Design review of a nanobody against a bacterial plasmid stabilization protein

The target is a bacterial plasmid stabilization protein: MTDMTNKVRFAKEATIEFRESVNFYELKAKGLGLKLTNEIDSTIERIKLNFDLYPRVVENIRKIQVNKFPYSLFYEIENDTLIILRIFHNKRKPIDW

The starting nanobody, numbered sequentially along its chain, is: EVQLVESGGGLVQPGGSLRLSCAASRFAFYLYPMYWVRQAPGKGLEWVSEIDNFDDTTKYPDSVKGRFTISRDNAKNTLYLQMNSLRPEDTAVYYCAAGGLSGSSSGSSVLYYRGQGTLVTVSS

Modelled complex:
Amino acid sequence: MTDMTNKVRFAKEATIEFRESVNFYELKAKGLGLKLTNEIDSTIERIKLNFDLYPRVVENIRKIQVNKFPYSLFYEIENDTLIILRIFHNKRKPIDW
Amino acid sequence: EVQLVESGGGLVQPGGSLRLSCAASRFAFYLYPMYWVRQAPGKGLEWVSEIDNFDDTTKYPDSVKGRFTISRDNAKNTLYLQMNSLRPEDTAVYYCAAGGLSGSSSGSSVLYYRGQGTLVTVSS
């Protein structure tokens, strides 16, 4: 597993969802947004250790659960870049890919 | 937990330049929008600059636009502020800050964490 130099990028939708979710929890309690951010970072590190471990939802797109929070990351690999496509609340209407 | 440590402040003459640094630790720096804010003597906090965490887009109020440049180095967990053409009204304690949603200058931004500050004095 030597590709830890791969870039991580966030799709536009994921940047919005990241900001909304972190702000929601931080406003709920000081430090709770930080805990969410740390779990998202941990989740990204888990993907980097084994890109293929987590289930596909459609051809190149995979889903991984964020620990301790009701969010999933949807991601793909393109040209050795990890692309975070969505940071999606588990109870929302499923994404129409 | 979150640690933000500013440095680089000092005494400088009007028209001079100064570069501030902010060393960040104990959080995932690359995932946070970062800010410089300042507090002049007897005044409230004033937003000075913002850099986005996803595309490195920068924003400045008119009071510093063209004179100040924010940048970040995610590999070194460090935020910078290059201040040029300094004026006496730039005298303040400058704080590095993390948090908030982008849209930063809209008043809906929340600065979750702030360092202890570094003093910049612009005086003859």

All structures and binding outcomes here are computed predictions, not measurements.

The first candidate carries F54W in the binder's CDR2, and in its presence predicted binding is diminished. The original phenylalanine rests against target F10, T15, F18 and R19, where it has two aromatic partners. With tryptophan the complex cannot be placed reliably, perhaps because the double ring is too large for this patch. The starting design remains the current lead.

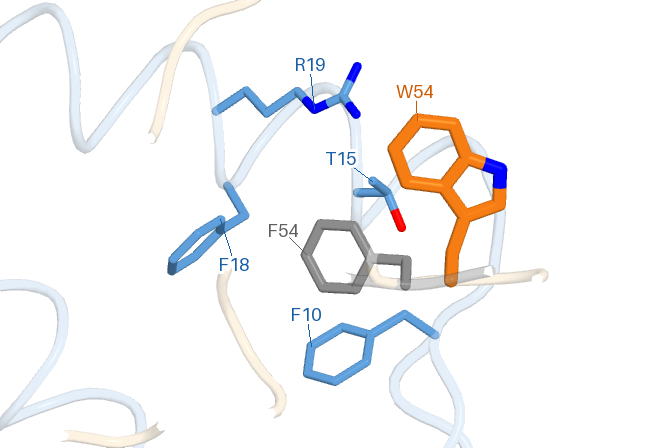
F54W is shown with the old side chain in gray, the new one in orange, and target F10, T15, F18 and R19 in blue. These views use one predicted model apiece and draw its polar contacts as dashes; only those that persist from model to model count as bonds in the text.

With F54L instead, affinity for the target is expected to decrease. Leucine is hydrophobic but smaller than phenylalanine, and it gives no dependable binding geometry. Hydrophobicity alone seems insufficient beside target F10 and F18, so F54 stays.

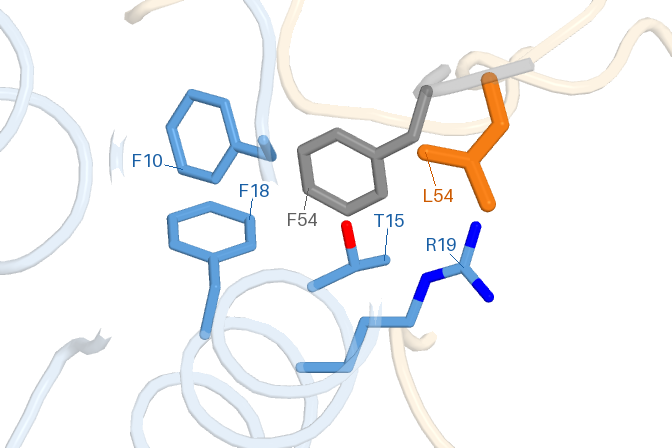
F54L is shown beside target F10, T15, F18 and R19.

The next candidate pairs Y112V with Y113D in CDR3, and modelled binding deteriorates sharply versus the current lead. Binder Y112 normally lies against target E26, and Y113 against target L34. The candidate's placement is uncertain. Removing both rings and putting a charge near a leucine could each be costly, but the two mutations cannot be judged separately.

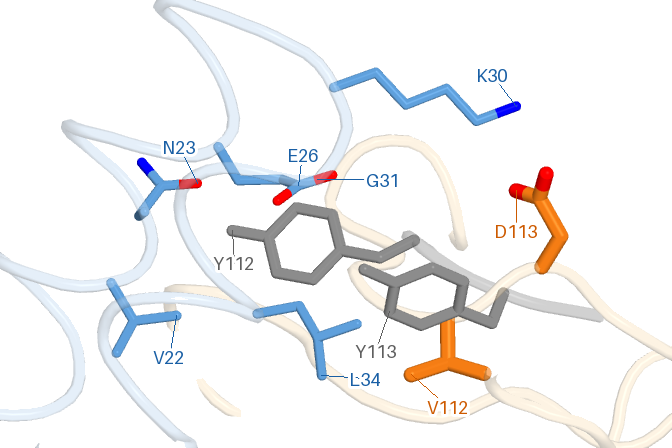
Y112V and Y113D are laid onto the earlier design's pose, with target V22, N23, E26, K30, G31 and L34.

For Y30F in CDR1, the prediction is a large setback. Binder Y30 forms a hydrogen bond with target D41, and phenylalanine keeps the ring while dropping only the hydroxyl. No reliable complex emerges, which suggests that this bond helps position the nanobody.

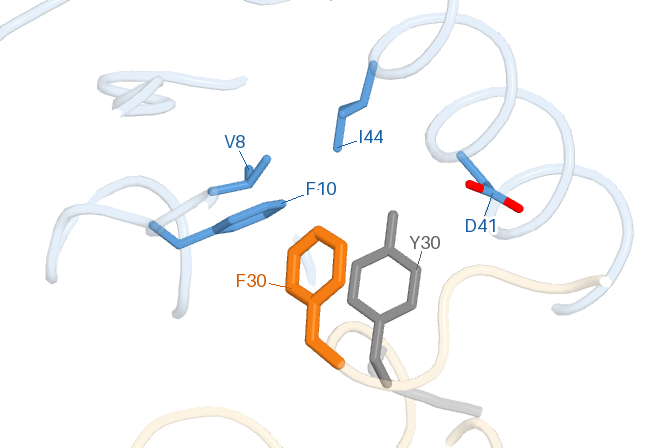
Y30F is shown with target V8, F10, D41 and I44.

In the presence of F54I, binding appears weaker in the prediction. Isoleucine branches close to the backbone and has no flat face to offer the patch around target F10 and F18. Its contacts cannot be assigned with confidence, but the result agrees with leucine and tryptophan in pointing to a preference for phenylalanine's shape.

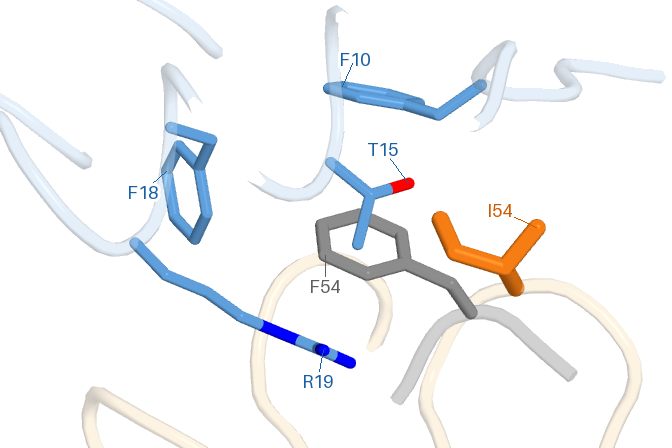
F54I is shown among target F10, T15, F18 and R19.

With Y30H, predicted affinity falls steeply. Histidine can form hydrogen bonds, but it is shorter than tyrosine and may not reach target D41 from the same backbone position. The modelled complex is too uncertain to confirm that explanation.

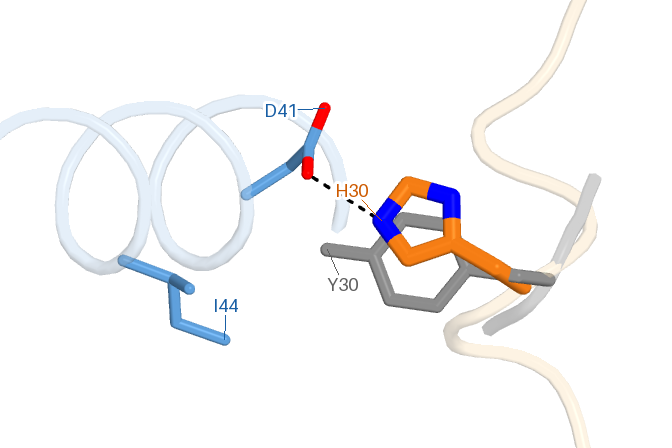
Y30H is shown near target D41 and I44.

Combining L31E in CDR1 with Y113S in CDR3 makes computed binding deteriorate greatly. Binder L31 nestles among target F10, F18, T37 and D41, so glutamate would bring a negative charge next to two nonpolar rings and another acid. Serine, meanwhile, removes the ring that meets target L34. Either could explain the loss, and there is no trustworthy pose to help decide.

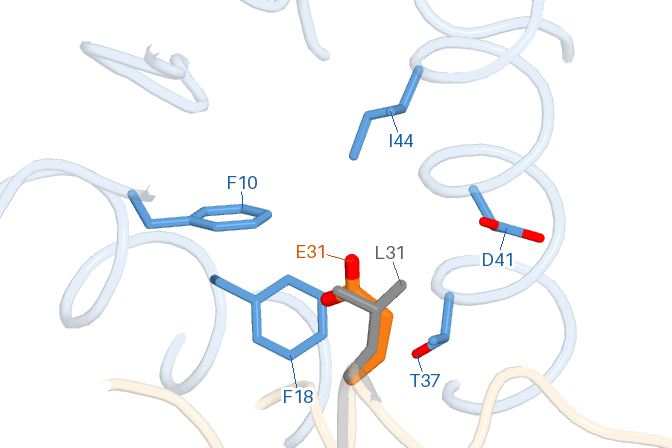
L31E is laid onto the earlier design's pose, with target F10, F18, T37, D41 and I44.

For Y32F in CDR1, the prediction is a neutral change. Tyrosine contacts target L34 and T37, whereas phenylalanine keeps only T37, and binder Y112 picks up target V22. This hydroxyl seems dispensable, unlike the one on binder Y30. With no clear gain, the mutation is not carried forward.

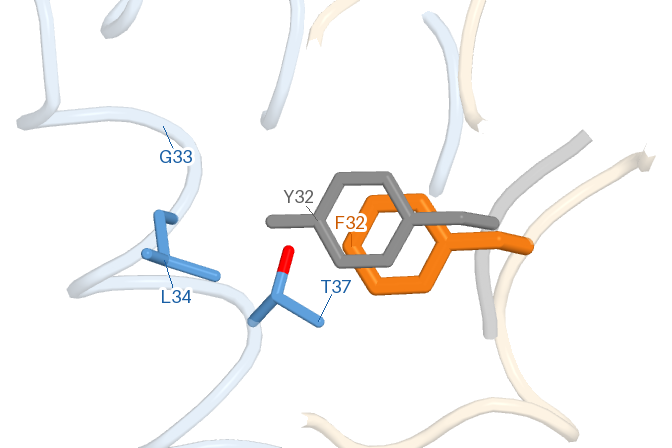
Y32F is shown with target G33, L34 and T37.

In the presence of Y112K, predicted binding is greatly diminished. Lysine might look like a natural partner for target E26, which the tyrosine lies against, yet the candidate finds no dependable pose. The ring's broad surface probably supplies something that a flexible, charged chain cannot.

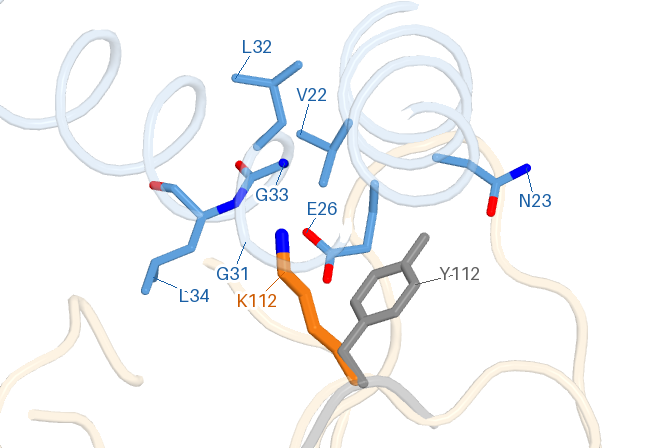
Y112K is laid onto the earlier design's pose, with target V22, N23, E26, G31, L32, G33 and L34.

With S102T in CDR3, affinity is expected to stay about the same. Serine only grazes target R19, and threonine only grazes target N23. Trading one marginal contact for another appears to matter little, and the current lead keeps S102.

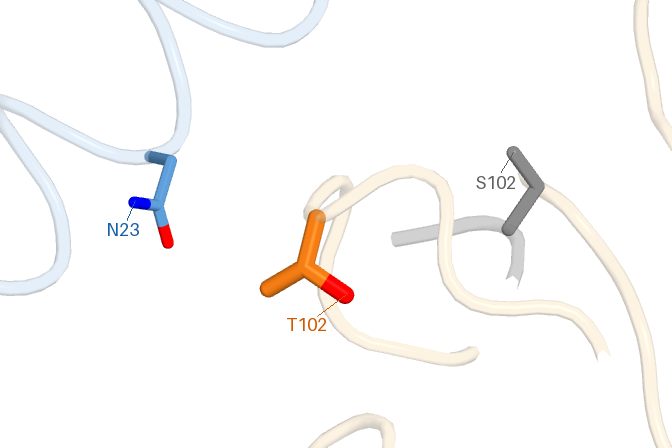
S102T is shown near target N23, with the old binder laid onto the new pose.

The next candidate is Y30L, and modelled binding deteriorates markedly. Leucine has neither the ring nor a side-chain donor for target D41, and its placement is unresolved. Together with phenylalanine and histidine, it suggests that binder position 30 needs both tyrosine's reach and its hydroxyl.

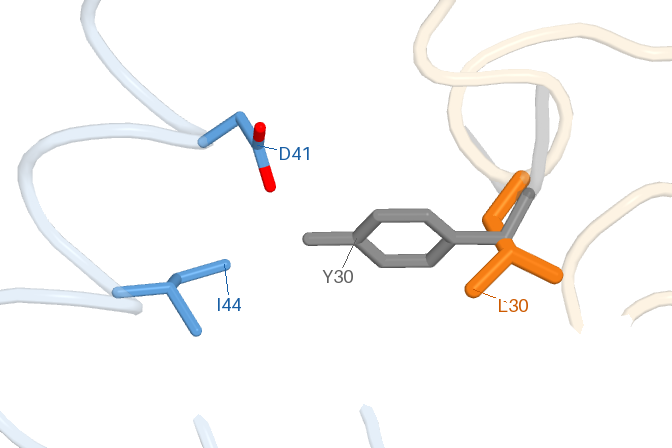
Y30L is laid onto the earlier design's pose, beside target D41 and I44.

For G100L in CDR3, the prediction is a large improvement. Glycine makes no consistent contact, while leucine reaches target V22, E26, G33 and L34. Because G33 has no side chain, it plausibly leaves room for a nonpolar group between the helical stretches bearing V22 and L34. The nanobody also shifts: its Y30 gains contact with target I44, its L101 with target V22, and its Y112 forms a hydrogen bond to target E26. The benefit may come from both the filled space and this reseating. The G100L design becomes the current lead.

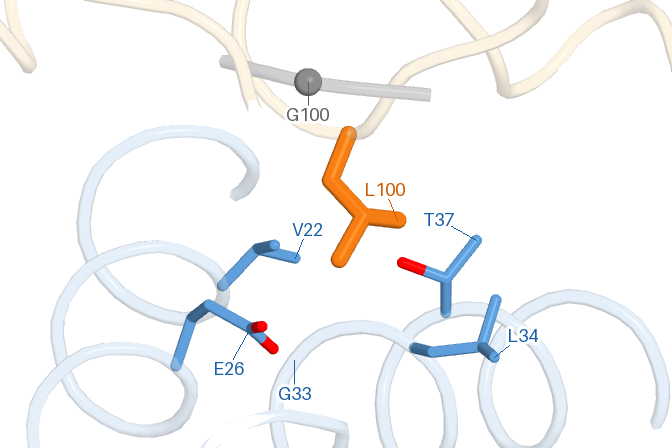
G100L is shown with target V22, E26, G33, L34 and T37, with the old binder laid onto the new pose.

In the presence of Y32H and L101I, predicted binding is enhanced. In the current lead, binder Y32 touches target L34 and T37 and hydrogen-bonds to N38, while histidine merely brushes the first two. Isoleucine at binder position 101 keeps leucine's contacts with target V22 and N23, and binder Y30 adds packing against target D41. These contacts do not clearly explain the gain, and neither mutation can take sole credit. Both are carried forward.

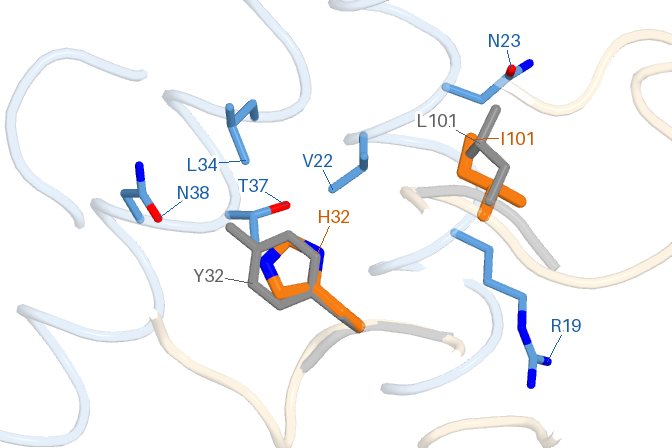
L101I and Y32H are shown with target R19, V22, N23, L34, T37 and N38.

With A28R, Y30D and Y113D together, affinity is expected to drop severely. Binder A28 and Y30 both meet target D41, Y30 also covers target I44, and Y113 leans on target L34. The new contacts cannot be established. Aspartate at position 30 would replace a hydrogen-bond donor with a charge that repels D41, although the bulky arginine and the other aspartate may also contribute. None is kept.

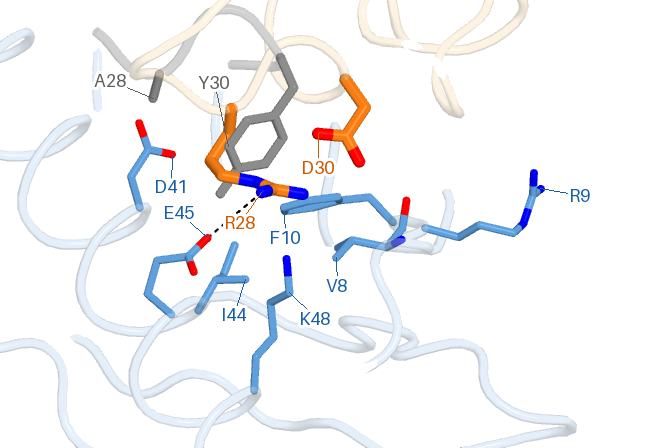
A28R and Y30D are shown with target V8, R9, F10, D41, I44, E45 and K48.

Pairing F54Y with S102E makes computed binding deteriorate versus the current lead. Tyrosine retains target T15, F18 and R19 but loses F10. Glutamate turns serine's glancing contact with target R19 into packing and a salt bridge, while binder D52 loses its own bridge to that arginine. One ion pair thus replaces another and an aromatic contact disappears, which may explain the net loss. The current lead stands.

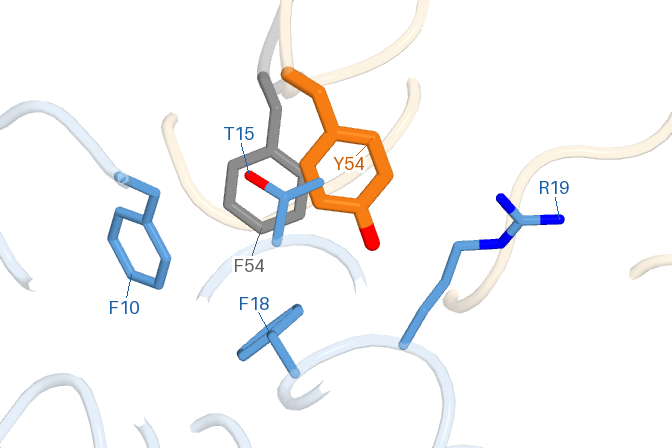
F54Y is shown against target F10, T15, F18 and R19.

For N53Q and T57S in CDR2, combined with the reversion I101L, the prediction is an improvement. Glutamine lightly touches target F18 and R19, where asparagine has no lasting contact, and position 57 has no steady contact either way. The restored leucine keeps target V22 and N23 and adds R19. Fuller coverage around that arginine is a plausible reason, though no single mutation is isolated. All three enter the current lead.

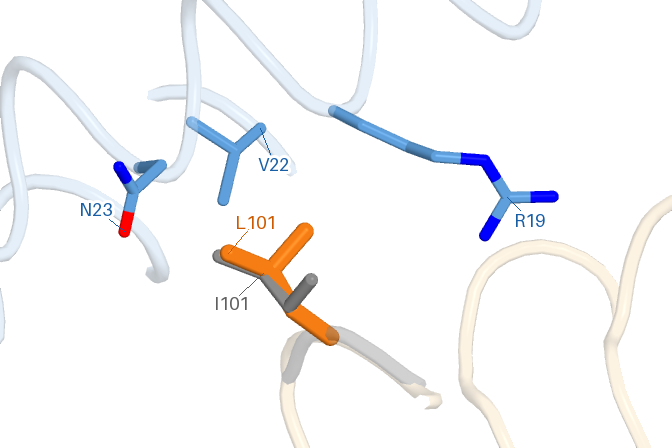
I101L is shown with target R19, V22 and N23.

In the presence of Q53Y and F54L, modelled binding is much weaker. Tyrosine settles against target F18, which glutamine only skims, but leucine holds just target F10 and T15, giving up F18 and R19. Binder L101 also loses target R19, and binder Y112 loses target G31. A ring at position 53 apparently cannot stand in for the ring at 54, and neither mutation is kept.

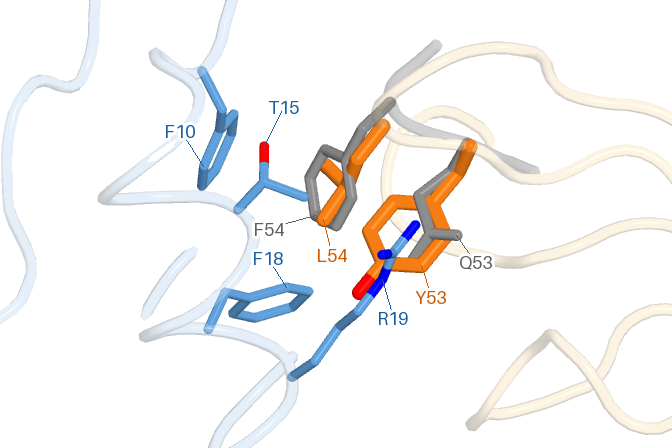
F54L and Q53Y are shown with target F10, T15, F18 and R19.

The best design overall carries Y32H, N53Q, T57S and G100L: EVQLVESGGGLVQPGGSLRLSCAASRFAFYLHPMYWVRQAPGKGLEWVSEIDQFDDSTKYPDSVKGRFTISRDNAKNTLYLQMNSLRPEDTAVYYCAAGLLSGSSSGSSVLYYRGQGTLVTVSS

It is predicted to bind far better than the starting nanobody, and its interface is modelled with confidence.

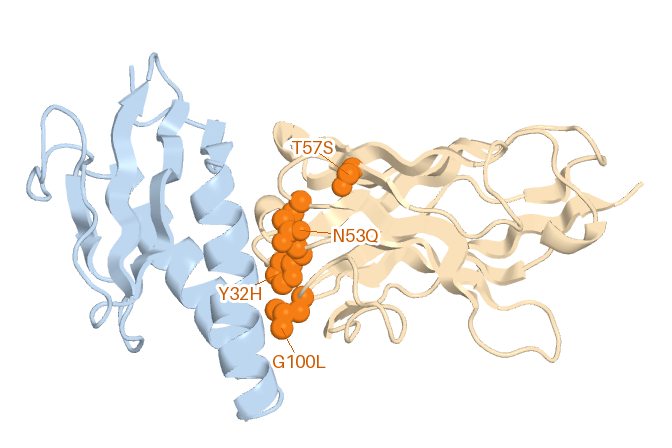
The whole final complex is shown with the target in pale blue, the binder in pale orange, and side chains that differ from the start as orange spheres.

Against this target, the predictions favor closely fitted nonpolar side chains supported by a few specific polar bonds. In CDR1, that means tyrosine at 30, bonding to target D41 and covering V8 and I44, beside a leucine at 31 that meets target F10 and F18. In CDR2, they favor phenylalanine at 54 against target F10, T15, F18 and R19, with binder D52 forming a salt bridge to that arginine. In CDR3, leucine at 100 gives the only gain traceable to a single mutation, spanning target V22, E26, G33 and L34. Tyrosine is favored at 112, where it hydrogen-bonds to target E26 and the backbone of G31. Binder position 101 accommodates leucine or isoleucine, and S102 hydrogen-bonds to target R19 in the final model.

Binder position 32 tolerates other rings, while the separate value of binder Q53 and S57 is unknown. The predictions argue against replacing binder Y30, F54 or Y112, even with a close relative at the first two. They also caution against acids at binder positions 31 and 113, though these appear only in combinations, and against adding a charge simply because the target has an opposite one nearby.